Engineer: The target is the ribosomal processing cysteine protease Prp from Bacillota: MIQVTITYNNDKINSFKVTGHAGYAEQGEDIYCAGVSAITQTALIGLIKHLPVEPIYKIENGFLECNLPVNLVKEDIEKAQIILSTMELGLISLQDSYSDYVEVVIRRCNND

The starting antibody Fv, numbered sequentially along its heavy (H:) and light (L:) chains, is: VH: EVKLVESEGGLVQPGSSMKFSCTASGFDKNTYWSAWVRQVPGKGLEWVANIHYIADLADYLDSLKSRFIISRDNAKNILYLQMSSLKSEDTATYYCARADEQRALAYWGQGTTLTVSS VL: DIVMTQSQKFMSTSVGDRVSVTCKASQNIQNYLAWYQQKPGQSPKALIYSASNRFSGVPDRFTGSGSGTDFTLTINNVQSEDLAYFCQQYYNRKLTFGGGTKLEIK

Folding the sequences together gives this model.
Amino acid sequence: MIQVTITYNNDKINSFKVTGHAGYAEQGEDIYCAGVSAITQTALIGLIKHLPVEPIYKIENGFLECNLPVNLVKEDIEKAQIILSTMELGLISLQDSYSDYVEVVIRRCNND
Amino acid sequence: EVKLVESEGGLVQPGSSMKFSCTASGFDKNTYWSAWVRQVPGKGLEWVANIHYIADLADYLDSLKSRFIISRDNAKNILYLQMSSLKSEDTATYYCARADEQRALAYWGQGTTLTVSS
Amino acid sequence: DIVMTQSQKFMSTSVGDRVSVTCKASQNIQNYLAWYQQKPGQSPKALIYSASNRFSGVPDRFTGSGSGTDFTLTINNVQSEDLAYFCQQYYNRKLTFGGGTKLEIK
């Protein structure tokens, strides 16, 4: 099971994390691993390209974590939300196709 | 142990081209950005270029953008700086540097000297 | 471009003194500031990241402070080989350095 956790802060996506791996890897049935990787890494590339400061991220085998920089100005928060909400929609579409192998988990953390 | 080793420097004439390489060891993979920083003798540090591992995006000091190209070979863990149309003002020590997870330039090579003189 | 200014190019001091090296950013860079030390004939060495956090192995005589536009590196117990200090912003992708501050040790 590949799990993608998307964390909201005050109704804005603040971070995402990819953990785990498929329960199988035979016969080229790892399309969903490639799909999750393509969707999440494209979002990371978008954040790197379009934000004035690089997001905080870590990549290892079977692991990707990305957090937005703190104190972005309104315009940059909006850019990030377009990228990240598109990523979320793509991941939900992938989950709908491969529900036994891909799970999208939404966490909501409001300050105070 | 993390190490960055720049290729040998040189003396070249104005208008020439030169390419520096920087071999990294002790890293699992290049997941963070890498940079070239130069220093004219007796002067301060000047950022030249950086390249992102994931995005393959390069950024340059504006005055160098037309003449310098940063690139990398992730399989060999090598960073490059291709310099063309060299001028005497490019005479400097060139450092290879690499960011850690905090994105500051945590790792530095020993430096390699380019001399551009007629 | 974000301009980093170290207004004091030289500072006279003595071994054992406490000195403060200042750095100003031309715009708010939050805490995306690093400090580097360079000794004669050596490569730069990273001291501080995120304005106030020491890199591993950096003695506690080095203290970073500030945020936004005004930053300070405080050096306690100055050593005979503490020669040059540079600030550097990494708020954006153009990693500009300050001009540097050299300590003149007496």

Analyst: Every structure and binding effect we discuss is a computed prediction, not a measurement.

Engineer: What does L:Arg93His do in CDR-L3?

Analyst: Predicted affinity is about the same. Arginine hydrogen-bonds to the backbone of target Ile48, whereas histidine only grazes Pro52 and Glu54, so that bond seems dispensable. The starting design remains the parent sequence.

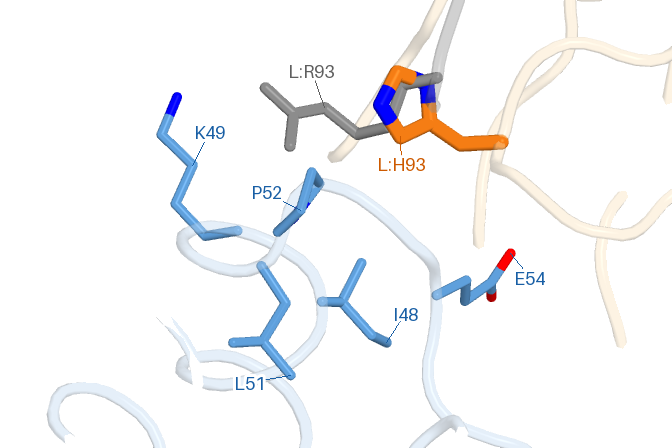
L:Arg93His near target Ile48, Pro52 and Glu54, with the old side chain gray, the new one orange and target residues blue. Only one of the repeated predictions is pictured each time, with dashes for its possible hydrogen bonds; the description keeps to bonds found in a majority of the models.

Engineer: And L:Gln30His + L:Tyr32Asn + L:Tyr91Ser, across CDR-L1 and CDR-L3?

Analyst: This candidate underperforms badly in silico and is dropped. In the parent sequence, L:Gln30 hydrogen-bonds to the target backbone at Val70 and Asn71, and both tyrosines rest against Val53. No reliable binding arrangement emerges for the variant. Losing aromatic cover over that valine may hurt, but no replacement can be singled out.

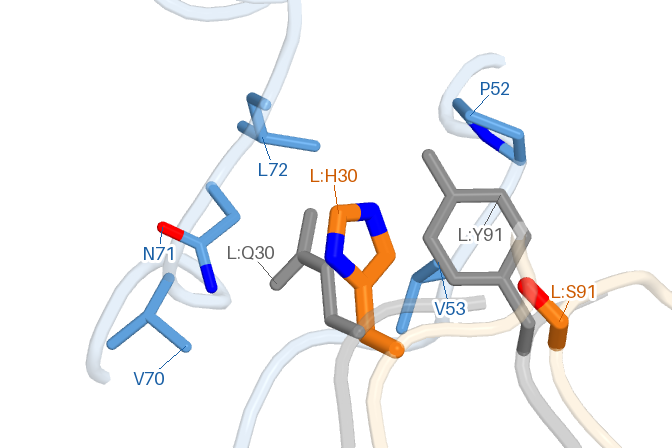
L:Gln30His and L:Tyr91Ser with target Pro52, Val53, Val70 and Asn71.

Engineer: What about H:His52Gln in CDR-H2?

Analyst: The predicted effect is neutral, so histidine stays. Glutamine preserves the packing against target Ile48 and the hydrogen bond to Glu54, and adds a bond to Tyr57. Its amide apparently substitutes for the polar ring, though the added contact brings no clear benefit.

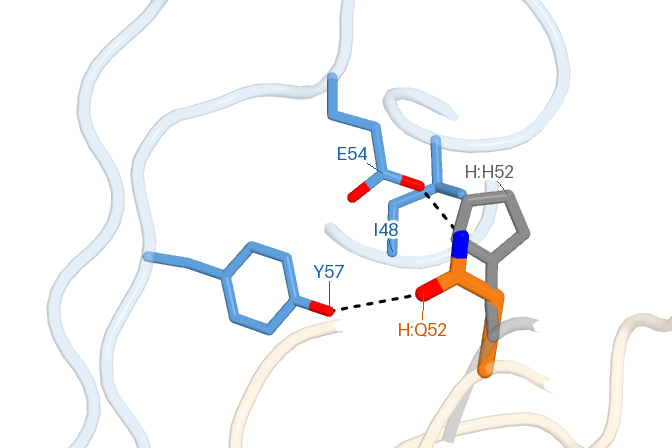
H:His52Gln with target Ile48, Glu54 and Tyr57.

Engineer: How does H:Leu57Val fare, in the same loop?

Analyst: It performs like the parent sequence in silico and is not kept. Both side chains lie against target Ile48 and Lys49, suggesting that a shorter hydrophobic group suffices on this helix.

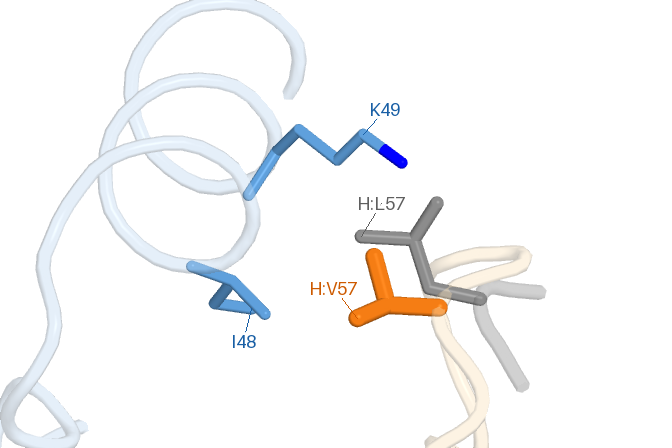
H:Leu57Val with target Ile48 and Lys49.

Engineer: And nearby H:Ala55Gln?

Analyst: Predicted affinity is lower, so alanine stays. Its methyl group sits against Ile45 on the target helix. The much longer glutamine may crowd that spot, although the variant cannot be placed with confidence.

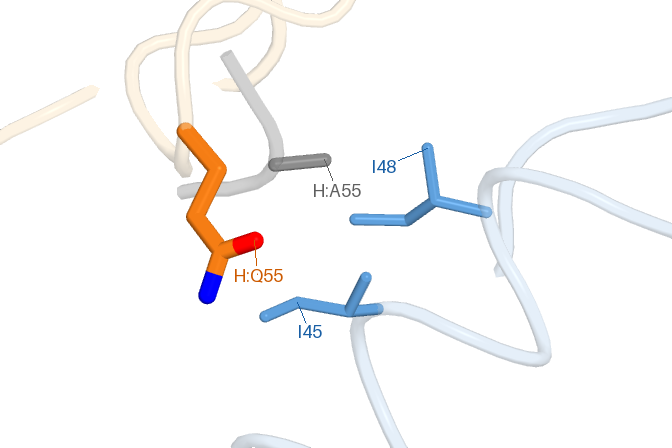
H:Ala55Gln laid onto the parent sequence's pose, beside target Ile45 and Ile48.

Engineer: What happens with H:Thr31Val + H:His52Val + H:Arg103Asp, one in each heavy-chain CDR?

Analyst: The predicted effect is strongly negative, and none is kept. The original residues all form hydrogen bonds: H:Thr31 through its backbone to target Tyr57, H:His52 to target Glu54, and H:Arg103 to that glutamate's backbone. The new contacts are uncertain. Removing donors and introducing a negative charge near a glutamate could be costly, but the individual effects are not separated.

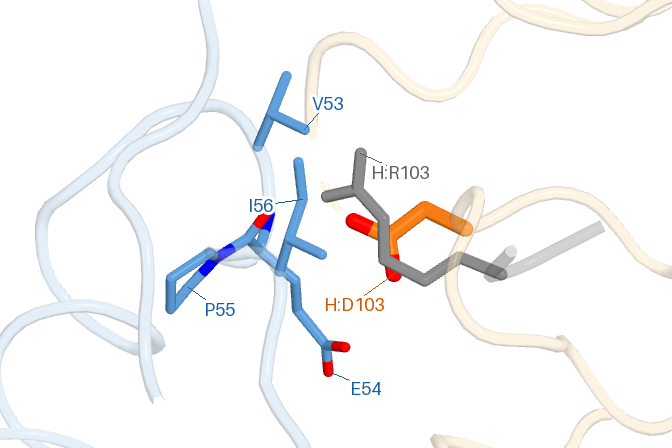
H:Arg103Asp with target Val53, Glu54, Pro55 and Ile56.

Engineer: What does H:Leu57Asp do?

Analyst: It underperforms in silico, so leucine remains. Leucine's packing against target Ile48 and Lys49 gives way to an uncertain arrangement. Although aspartate could in principle pair with lysine, this position seems to prefer nonpolar contact with the isoleucine and the lysine's hydrocarbon stem.

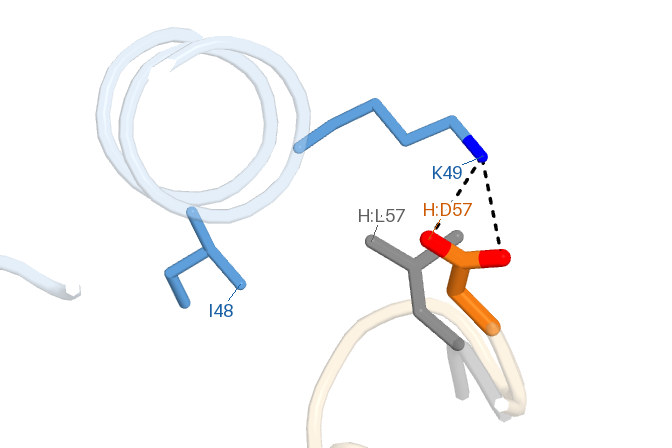
H:Leu57Asp with target Ile48 and Lys49.

Engineer: And H:Trp33Phe in CDR-H1?

Analyst: Predicted affinity is higher, and this becomes the parent sequence. Either ring only brushes target Glu54, so direct contact does not explain the gain. Elsewhere, L:Arg93 settles against target Glu54 and approaches the like-charged Lys49, which H:Leu57 stops touching. The smaller ring may let its neighbors rearrange.

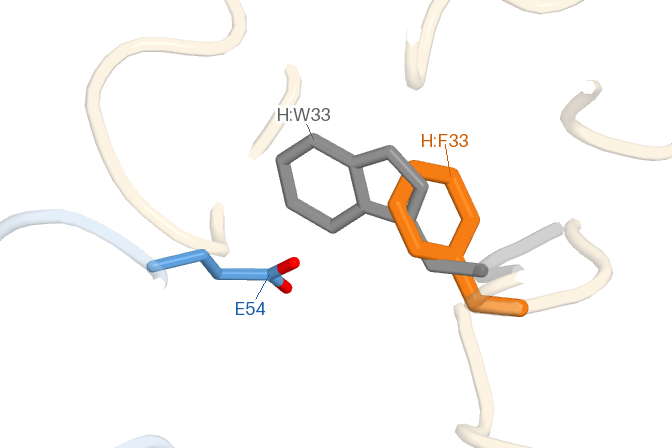
H:Trp33Phe with target Glu54.

Engineer: What about H:Phe33Ile at that position?

Analyst: The predicted effect is negative, so phenylalanine stays. Isoleucine also just skims target Glu54, but L:Arg93 loses its packing there. A flat ring may support the surrounding loops better than a branched side chain.

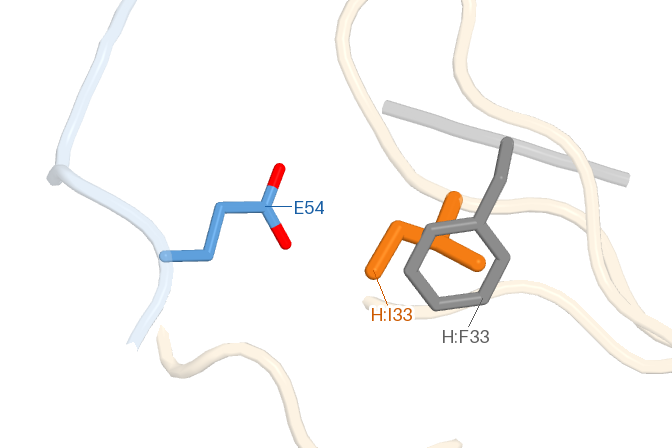
H:Phe33Ile with target Glu54.

Engineer: How does L:Tyr32Phe fare in CDR-L1?

Analyst: Predicted affinity is essentially unchanged, and tyrosine is retained. It rests on target Val53, while phenylalanine makes no consistent contact, and L:Arg93 shifts its packing from target Glu54 to Lys49. The hydroxyl appears to matter little.

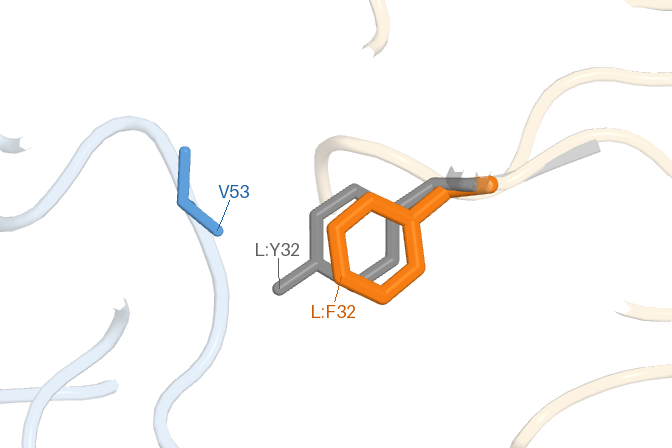
L:Tyr32Phe with target Val53.

Engineer: And H:His52Gln + H:Ile54Val + L:Tyr91Met, across CDR-H2 and CDR-L3?

Analyst: This candidate outperforms in silico and becomes the parent sequence. Glutamine keeps the contacts with target Ile48 and Glu54 and adds a hydrogen bond to Tyr57. Valine still covers the target's hydrophobic Leu44, Ile45 and Ile59 and also meets Tyr57. Methionine lies against target Pro52, whereas tyrosine lay against Val53, and H:Phe33 now packs against target Glu54. The fit may be closer overall, but no single replacement earns the credit, and glutamine alone is neutral in the starting design.

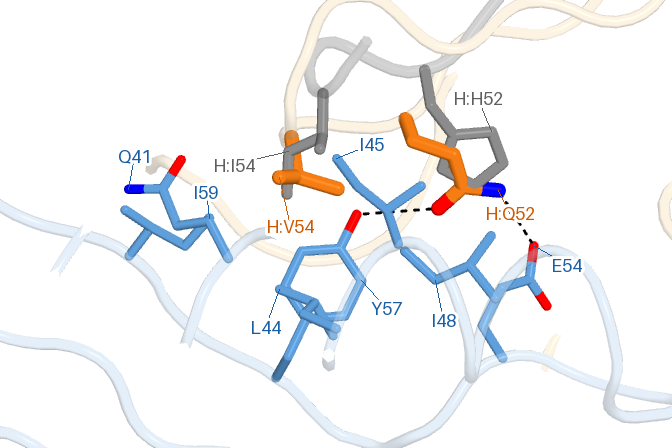
H:Ile54Val and H:His52Gln with target Leu44, Ile45, Ile48, Glu54, Tyr57 and Ile59.

Engineer: What does H:Ala55Ser do?

Analyst: Its predicted effect is positive, and it joins the parent sequence. Serine is small enough to keep alanine's contact with target Ile45. H:Tyr32 gains packing against target Glu54 and Tyr57, plus a hydrogen bond to the latter's backbone. Meanwhile, CDR-H2 gives up a backbone hydrogen bond to target Tyr57 and some packing on Leu44 and Ile48. Serine shows no hydrogen bond to the target, so the benefit may come from the loops resettling.

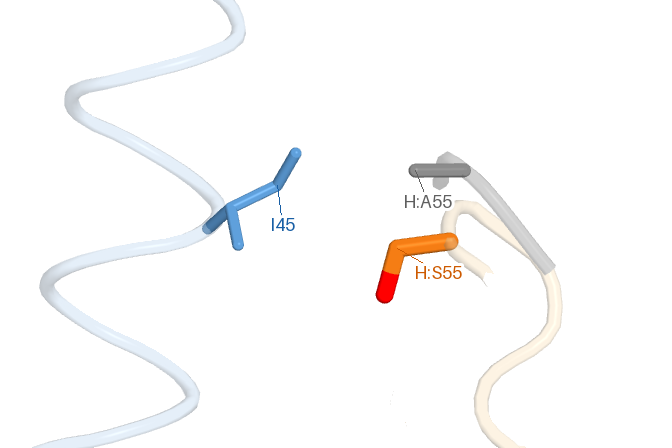
H:Ala55Ser with target Ile45.

Engineer: What about H:Thr31Ile + H:Tyr32Pro + H:Arg103Tyr, in CDR-H1 and CDR-H3?

Analyst: Predicted affinity is far lower, and the parent sequence stands. H:Thr31 hardly reaches the target, but H:Tyr32 and H:Arg103 together cover target Val53, Glu54 and Tyr57 and hydrogen-bond to the backbone there. The variant has no dependable modelled placement. Proline removes an aromatic ring and constrains the loop, while tyrosine removes a positive charge near the glutamate; either could contribute.

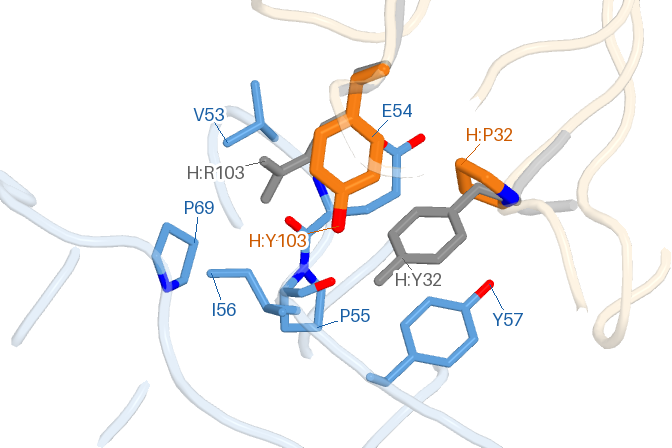
H:Arg103Tyr and H:Tyr32Pro laid onto the parent sequence's pose, near target Val53, Glu54 and Tyr57.

Engineer: And H:Phe33Ser?

Analyst: It underperforms by a wide margin in silico and is discarded. Phenylalanine packs against target Glu54, which serine scarcely reaches. H:Tyr32 also loses its hold on target Glu54 and Tyr57, and new contacts from H:Lys29 and H:Thr31 do not compensate. This again suggests that the ring supports its neighbors.

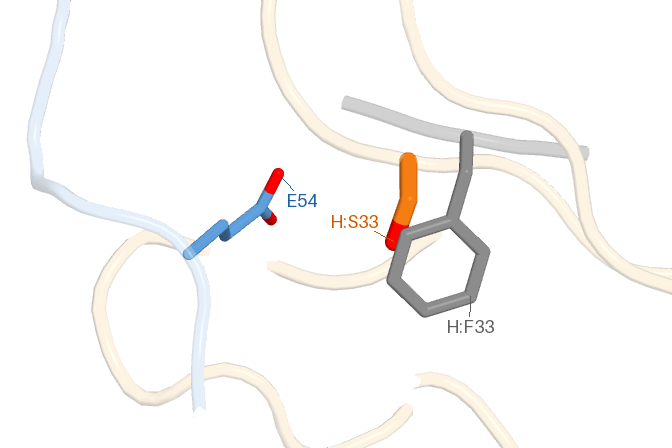
H:Phe33Ser with target Glu54.

Engineer: How does L:Asn92Tyr fare in CDR-L3?

Analyst: The predicted effect is neutral, so asparagine stays. Both residues make a backbone-to-backbone hydrogen bond with target Pro52, which may explain the tolerance. The ring adds packing against target Leu51 and Pro52 without evident reward.

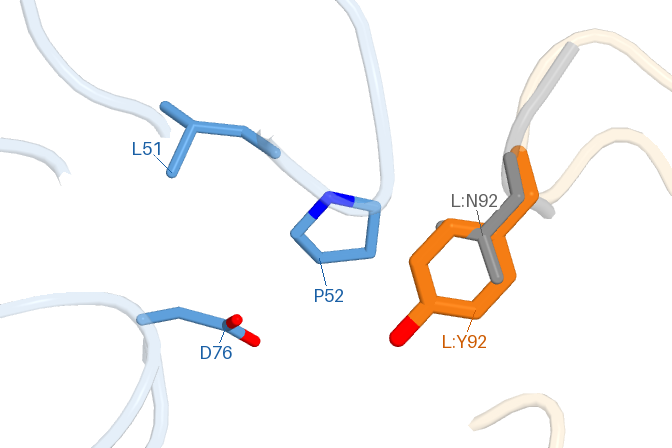
L:Asn92Tyr with target Leu51, Pro52 and Asp76.

Engineer: And H:Leu57Ile?

Analyst: Predicted affinity holds about level, and leucine is retained. Isoleucine keeps the contact with target Lys49 and regains Ile48, consistent with several aliphatic shapes serving equally here.

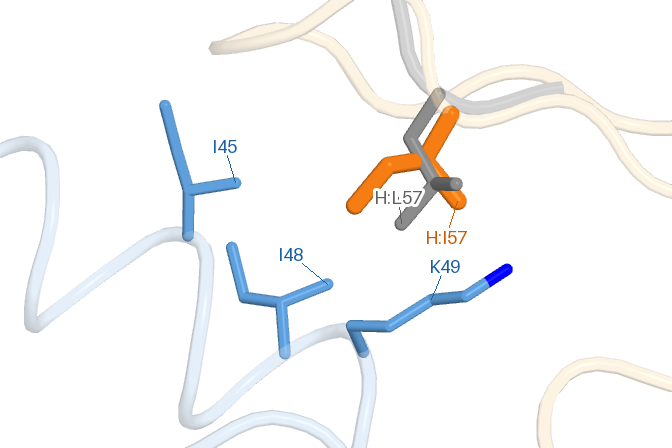
H:Leu57Ile with target Ile45, Ile48 and Lys49.

Engineer: Which candidate is best overall?

Analyst: The one carrying H:Trp33Phe + H:His52Gln + H:Ile54Val + H:Ala55Ser + L:Tyr91Met. It has a confidently modelled interface and far higher predicted affinity than the start: VH: EVKLVESEGGLVQPGSSMKFSCTASGFDKNTYFSAWVRQVPGKGLEWVANIQYVSDLADYLDSLKSRFIISRDNAKNILYLQMSSLKSEDTATYYCARADEQRALAYWGQGTTLTVSS VL: DIVMTQSQKFMSTSVGDRVSVTCKASQNIQNYLAWYQQKPGQSPKALIYSASNRFSGVPDRFTGSGSGTDFTLTINNVQSEDLAYFCQQYMNRKLTFGGGTKLEIK

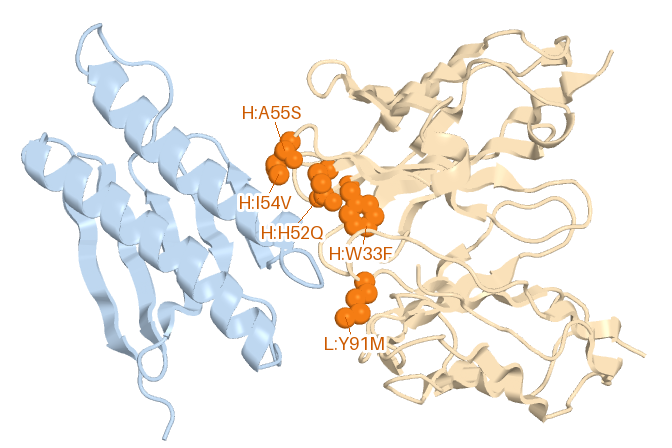
The whole final complex, with the target pale blue, the binder pale orange and side chains that differ from the start as orange spheres.

Engineer: What does this target want from a binder?

Analyst: The predictions favor surrounding target Glu54 with aromatic packing from H:Tyr32 and H:Phe33 and hydrogen bonds from H:Gln52 and H:Arg103. The evidence is clearest at H:33, where phenylalanine beats tryptophan, isoleucine and especially serine. Against the target's helix and adjoining strand, they favor a hydrophobic residue at H:54, a small one at H:55, preferably serine, and an aliphatic one at H:57. The light chain covers target Pro52 and Val53 using L:Tyr32, L:Tyr90, L:Met91 and the backbone of L:Asn92, with some side-chain freedom at L:92 and L:93.

They disfavor glutamine at H:55, aspartate at H:57, and combined replacements that strip aromatic rings or hydrogen-bond donors from around target Val53, Glu54 and Tyr57.